User: The target is bacterial ribose 5-phosphate isomerase B: MKIFVGADHAGFELKNVLIDYLKGMGHEVEDKGALEYNESDDFPDFIIPVAREVSMHPNEVKGIVLGGSGQGEAMCANRFKHVRATVYYGKATSLVEEKDSIIKLSRDHNNGNVLSIGARFITADEMKEAVKEWLETPFTEGSRHQPRIDKIDRIQNT

The starting nanobody, numbered sequentially along its chain, is: QWQLVESGGGLVQAGGSLRLSCTASGFPLRRYQNGWYRQTAGNEREWVALIFLRDDISYADSVKGRFTISRDNAKNTVYLQMNSLKPEDTAVYYCTANNIMGPEGNKRYWGQGTPVTVSS

The predicted pose of the binder on its target:
Amino acid sequence: MKIFVGADHAGFELKNVLIDYLKGMGHEVEDKGALEYNESDDFPDFIIPVAREVSMHPNEVKGIVLGGSGQGEAMCANRFKHVRATVYYGKATSLVEEKDSIIKLSRDHNNGNVLSIGARFITADEMKEAVKEWLETPFTEGSRHQPRIDKIDRIQNT
Amino acid sequence: QWQLVESGGGLVQAGGSLRLSCTASGFPLRRYQNGWYRQTAGNEREWVALIFLRDDISYADSVKGRFTISRDNAKNTVYLQMNSLKPEDTAVYYCTANNIMGPEGNKRYWGQGTPVTVSS
Repeated sequence: MKIFVGADHAGFELKNVLIDYLKGMGHEVEDKGALEYNESDDFPDFIIPVAREVSMHPNEVKGIVLGGSGQGEAMCANRFKHVRATVYYGKATSLVEEKDSIIKLSRDHNNGNVLSIGARFITADEMKEAVKEWLETPFTEGSRHQPRIDKIDRIQNT
Repeated sequence: QWQLVESGGGLVQAGGSLRLSCTASGFPLRRYQNGWYRQTAGNEREWVALIFLRDDISYADSVKGRFTISRDNAKNTVYLQMNSLKPEDTAVYYCTANNIMGPEGNKRYWGQGTPVTVSS
């Protein structure tokens, strides 16, 4: 699968670990930067190119973005048409006996196509586990979830 | 006076071992992400081994099973134990410390590098 990645200085080193992991799984990876560590960089400069690619090919490619918290990165990505970015902070315990992981729900229920990782909140091993599950979880087109996604896409129509 | 000083580089035959050390002065290493990078002639620096927050350790695929990163907080020192060395491991090795946690904490520190040559 073609995967685009991007990170500012806070996610830079974790992005390097991610790229090696994705290539080891057999994915084609395109690094949208940062390509060099720059302590003064701004996260939109690296998230925008990822989100643009996913926006143009929302069913064919995926994006993974990394930063300090992952919050601004997801907000930035979600400004693009057809992008469905979610943030992951590790395993969550459901209060209502939900059996699926939050990663599975982001894919199976919401057709998430950008995953946002906060380097201050998630370990490299937790990231690898989440990314593997995320990439291996399909979305079922035409499920009961599709009409909700269609409503989201309608927001971006004028 | 924030410094990282590497030591332990040198010439070694293939199959041999070296232990690199990197000692910080002026700041505590435990509050930073630490790691080792290397640079071969004509190429960019590449990561080798990293210690993330909560002592989460990652290795580049090319060194997994041969290299071990560790940190001694009392000595304010990070180590790279390099075993089963190959000629492809010939590079200048740099240690680094990154602060990603504070409002002013985007600083990255590099050592000056320690050369390692692995002869066949």

Model: All structures and binding outcomes here are computed, not measured.

User: Binder M101 in CDR3 grazes target R120, while N106 hydrogen-bonds to target H9 and, through its backbone, target Y37. Do M to F at position 101 and N to G at position 106 strengthen or weaken the complex?

Model: They are predicted to do neither, so the starting design remains the baseline. F101 still only grazes R120. G106 keeps the backbone bond but loses contact with H9, which suggests that contact is dispensable, unless the replacements offset each other.

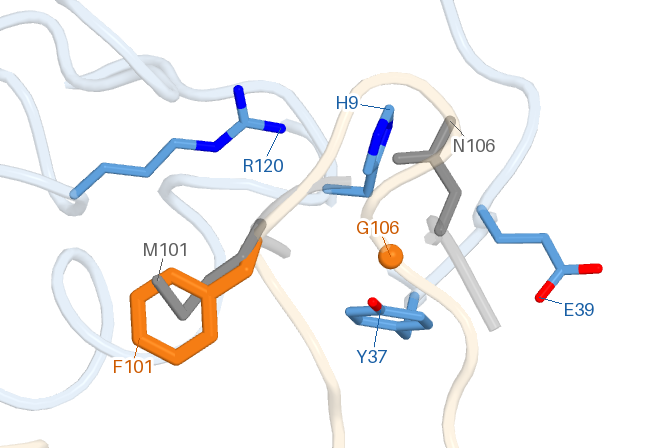
M to F at position 101 and N to G at position 106, with old side chains gray, new ones orange, and target H9, Y37, E39 and R120 blue. Throughout, dashed lines are the polar contacts of just the one model drawn; only those that persist from model to model count as bonds in the text.

User: I'm thinking about S to L at position 58 with K to H at position 107. S58 in CDR2 rests on target V17, and K107 in CDR3 brushes target Y37 and E39. Worth it?

Model: Probably not; binding is predicted to fall. The variant has no reliable modelled placement, so its contacts are unknown. Leucine may be too bulky beside V17, but either replacement could be responsible.

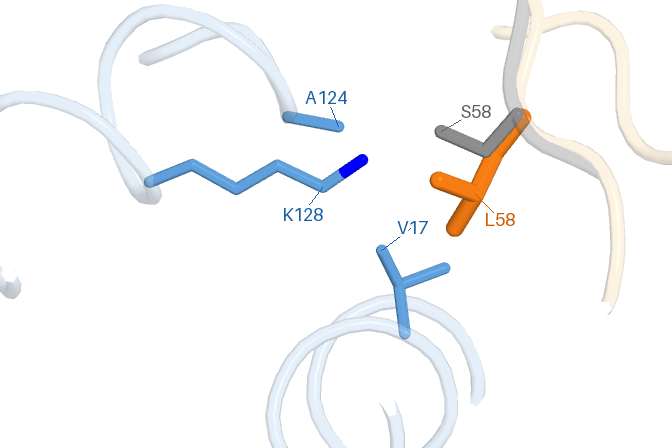
S to L at position 58, overlaid on the baseline pose, near target V17, A124 and K128.

User: Binder Q33 in CDR1 only just reaches target E13. Could Q to I at position 33 cost some grip?

Model: No, the predicted grip tightens, and this becomes the baseline. I33 packs against E13, plausibly using its branched hydrocarbon to cover the glutamate's nonpolar stem. Elsewhere, binder R54 meets target T123, binder R108 meets target F12, and binder D56 is no longer close to the like-charged target D125.

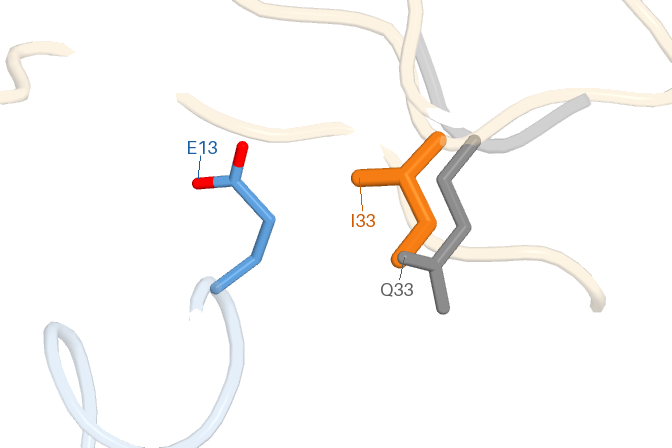
Q to I at position 33, beside target E13.

User: Binder N106 bonds to target H9 and touches E39, while R108 in CDR3 forms a salt bridge with target E13 and lies against target F12 and Y37. Do N to T at position 106 and R to Y at position 108 leave the target bound more firmly?

Model: No, about as firmly in the prediction, so the baseline stays. T106 touches H9 without bonding, and Y108 hydrogen-bonds to E13 and contacts target Y37. Binder I33 leaves E13, and the bonds from binder W47 to target D20 and binder N98 to target Y37 disappear. The salt bridge appears replaceable.

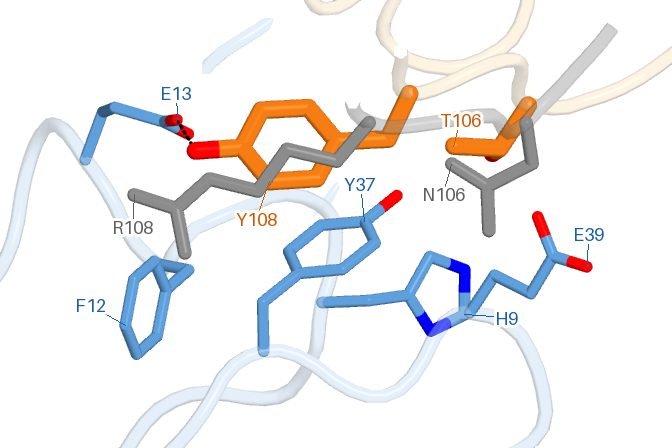
N to T at position 106 and R to Y at position 108, with target H9, F12, E13, Y37 and E39.

User: Binder D56 in CDR2 touches target T123 and bonds to the backbone of A124, and binder N106 contacts target H9 and E39. Do D to K at position 56 and N to D at position 106 strengthen or weaken the complex?

Model: They are predicted to weaken it greatly, leaving no dependable pose. Lysine cannot accept a backbone hydrogen bond as aspartate can, and D106 might repel target E39, but the two effects cannot be separated.

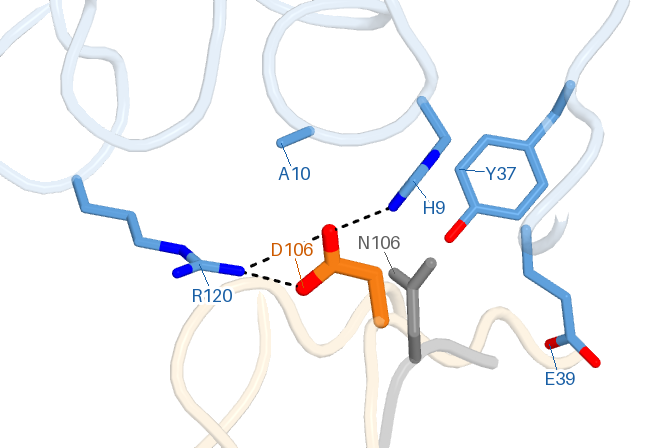
N to D at position 106, among target H9, A10, Y37, E39 and R120.

User: How about S to A at position 58 with N to S at position 106? The old residues sit against target V17 and target H9 and E39, respectively. Worth it?

Model: Probably, yes. A gain in binding is predicted, and both enter the baseline. A58 stays on V17, while S106 touches H9 without the hydrogen bond or the E39 contact. The gain comes despite binder E44 nearing the like-charged target E36. A small nonpolar side chain may suit valine better than a hydroxyl does, though neither replacement can be credited alone.

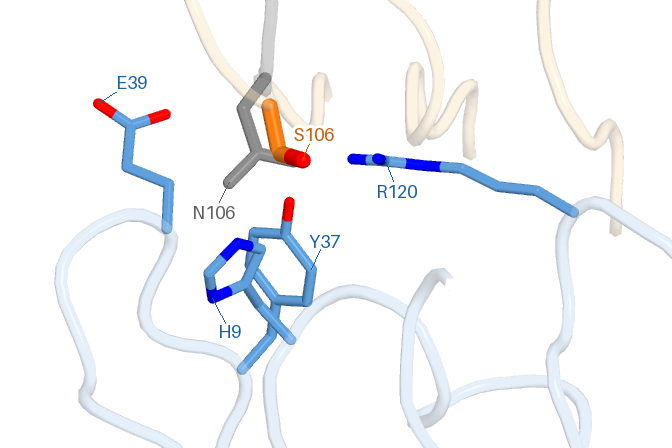
N to S at position 106, with target H9, Y37, E39 and R120.

User: Could D to T at position 56 cost some grip, given the aspartate's contact with target T123 and its bond to the A124 backbone?

Model: Yes, the modelled grip loosens. T56 still touches T123 but loses the bond. Binder R54 also leaves T123, and binder K64 approaches the like-charged target K128. The backbone bond probably helps anchor this edge of the interface.

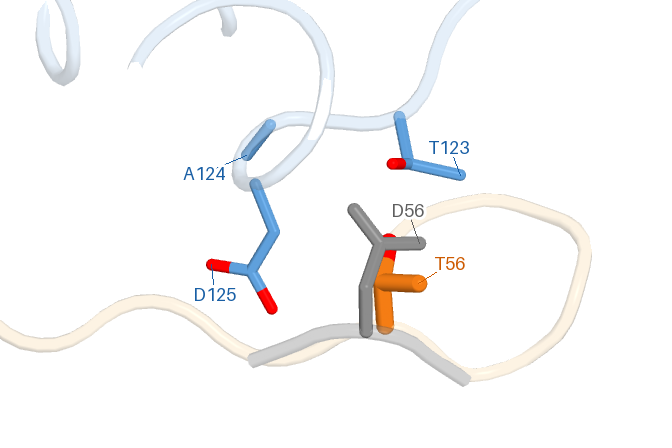
D to T at position 56, beside target T123, A124 and D125.

User: Binder I33 rests on target E13, and A58 on target V17. I'm curious whether I to L at position 33 with A to I at position 58 holds the target more firmly than the baseline.

Model: No, far less firmly by prediction, and no trustworthy pose emerges. Both variants with a large side chain at position 58 fare poorly, which suggests crowding near V17, although each carries a second replacement.

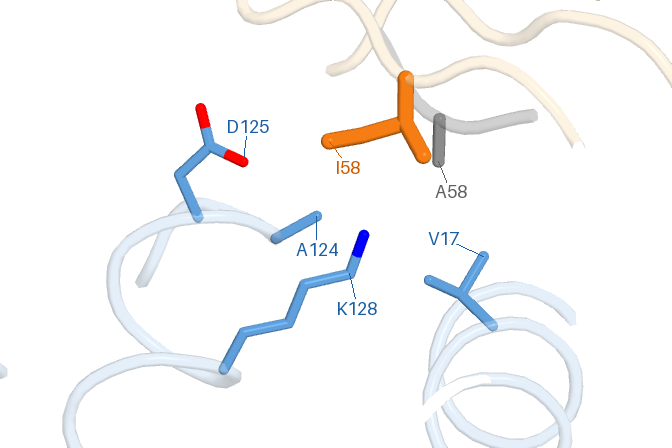
A to I at position 58, near target V17, A124, D125 and K128.

User: Binder M101 hardly reaches target R120. Does M to F at position 101, on its own, strengthen or weaken the complex?

Model: It weakens the predicted complex. F101 now lies against R120, and binder S106 gains a hydrogen bond to target H9. These added contacts do not explain the decline.

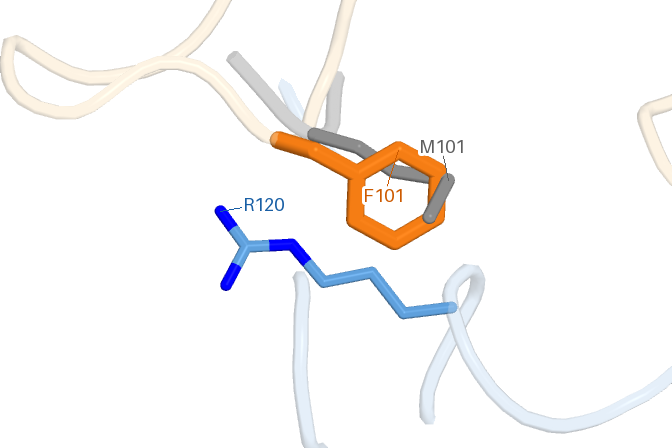
M to F at position 101, beside target R120.

User: I'm considering D to N at position 56 with S to Y at position 106. D56 holds target T123 and A124, and S106 touches target H9. Worth it?

Model: Probably not; weaker binding is expected. N56 keeps those contacts and adds hydrogen bonds to target D125, while Y106 reaches both H9 and target A10. However, binder I100 loses its backbone bond to target R120. The bulky tyrosine may shift CDR3, though its effect is not isolated.

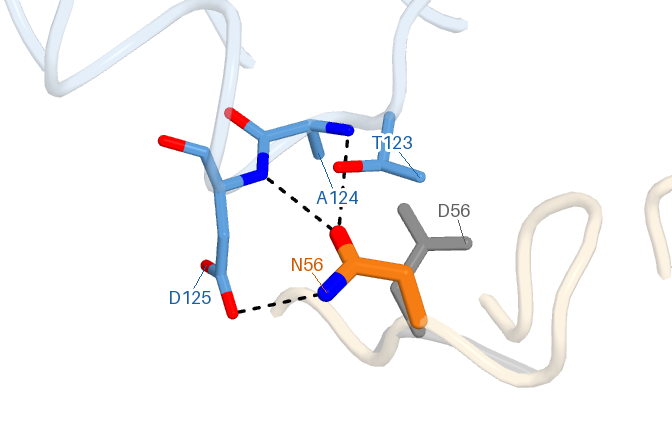
D to N at position 56, with target T123, A124 and D125.

User: Binder F52 in CDR2 nestles among target E13, L14, V17 and A124, and N98 in CDR3 bonds to target E13 and Y37. Could F to Y at position 52 with N to Y at position 98 cost some grip?

Model: Yes, the computed grip loosens sharply, with no credible placement on the target. A hydroxyl at position 52 may be costly to bury in a largely nonpolar patch, and a ring at position 98 may not fit. Either could account for the loss.

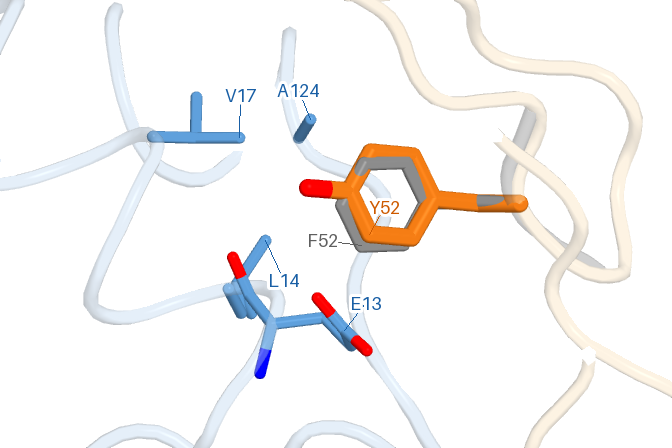
F to Y at position 52, overlaid on the baseline pose, with target E13, L14, V17 and A124.

User: Binder R108 pairs its charge with target E13 and leans on target Y37. I'd like to know whether R to L at position 108 leaves the target bound more firmly.

Model: Yes, far more firmly in the prediction, making this the baseline. L108 keeps the contact with target Y37, and binder K107 gains a backbone bond to that tyrosine. The salt bridge goes, as do the contacts of binder I33 and F52 with E13 and the bond from binder N98 to target Y37. Leucine may suit the aromatic ring and let the neighbouring backbone settle, without the cost of stripping water from arginine.

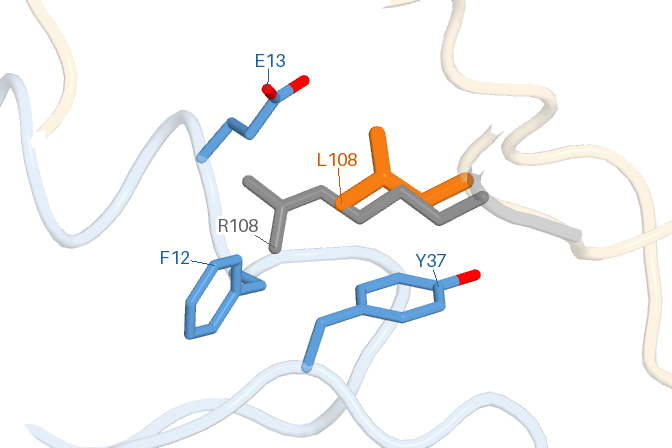
R to L at position 108, with target F12, E13 and Y37.

User: Binder L50 in CDR2 lies against target E13, and S106 against target H9. Do L to G at position 50 and S to E at position 106 strengthen or weaken the complex?

Model: A large weakening is predicted. G50 makes no lasting contact, though E106 bonds to H9 and forms a salt bridge with target R120. Binder I33 and F52 return to E13 and binder Y37 bonds to target N16, but binder W47 loses its packing against target D20, as does binder I100 against target A119 and R120. Glycine may leave a cavity, or glutamate may displace CDR3.

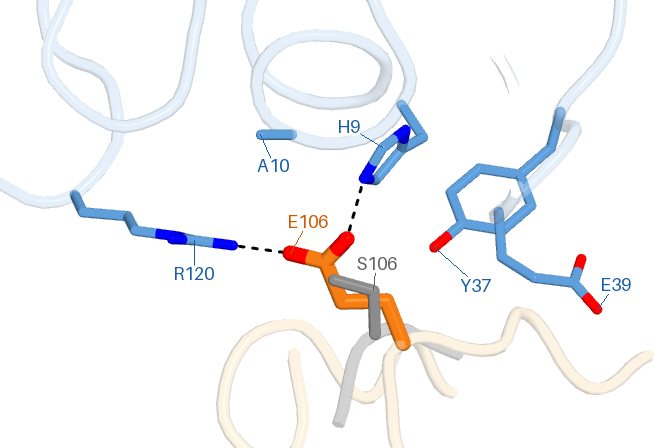
S to E at position 106, among target H9, A10, Y37, E39 and R120.

User: I'm thinking about N to H at position 98, where the asparagine now touches and bonds to target E13. Worth it?

Model: Probably not; binding is predicted to drop. H98 bonds to target E13 and Y37, and binder I33 and F52 regain E13. Yet binder Y37 loses its bond to E13, and binder I100 its backbone bond to target R120. The larger ring may disturb bonds that matter more than those it adds.

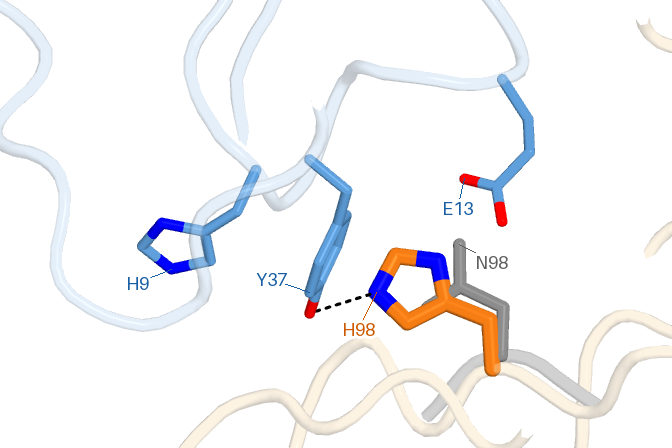
N to H at position 98, with target H9, E13 and Y37.

User: Binder I100 in CDR3 sits against target A119 and R120, bonding to R120 through its backbone. Could I to R at position 100 cost some grip?

Model: Yes, the predicted grip loosens greatly. R100 finds no stable contact, perhaps because target R120 repels it. The bonds from binder Y37 to target E13 and binder K107 to target Y37 also vanish. Binder I33 and F52 regain E13 and binder N98 bonds to target Y37, apparently without making up for it.

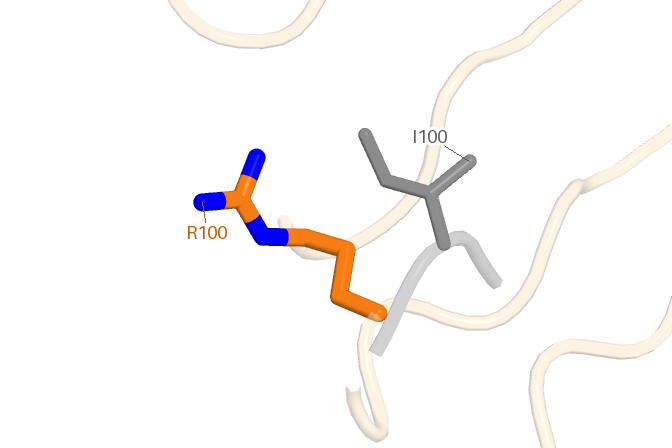
I to R at position 100, with the old binder overlaid on the new pose and no target residue near enough to draw.

User: Which design comes out best, and what does this target want from a binder?

Model: The best carries Q to I at position 33, S to A at position 58, N to S at position 106 and R to L at position 108. It has a confidently modelled interface and is predicted to bind far better than the start: QWQLVESGGGLVQAGGSLRLSCTASGFPLRRYINGWYRQTAGNEREWVALIFLRDDIAYADSVKGRFTISRDNAKNTVYLQMNSLKPEDTAVYYCTANNIMGPEGSKLYWGQGTPVTVSS

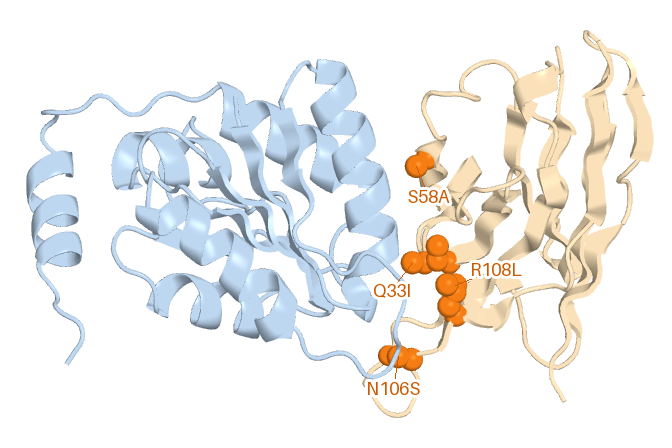
The final complex, with the target pale blue, the binder pale orange and side chains that differ from the start as orange spheres.

The predictions favor nonpolar cover for the target helix bearing E13, L14 and V17, supplied by binder W47, L50, F52 and a small A58, with hydrogen bonds to E13 from binder Y37 and N98. Isoleucine is favored over glutamine at position 33, although its E13 contact does not persist.

Around that core, they favor binder D56 bonding to the target A124 backbone, nonpolar I100 against target A119 and R120, and a small S106 beside target H9. Against target Y37 they prefer leucine at position 108, while binder K107 bonds to that tyrosine through its backbone and forms a salt bridge with target E39.

They disfavor threonine at position 56, histidine at 98, arginine at 100 and phenylalanine at 101. Paired replacements also warn, less certainly, against glycine at 50, tyrosine at 52, bulk at 58, and large or acidic residues at 106. Added contacts do not ensure a predicted gain, particularly when they come at the expense of binder I100's hold on target R120.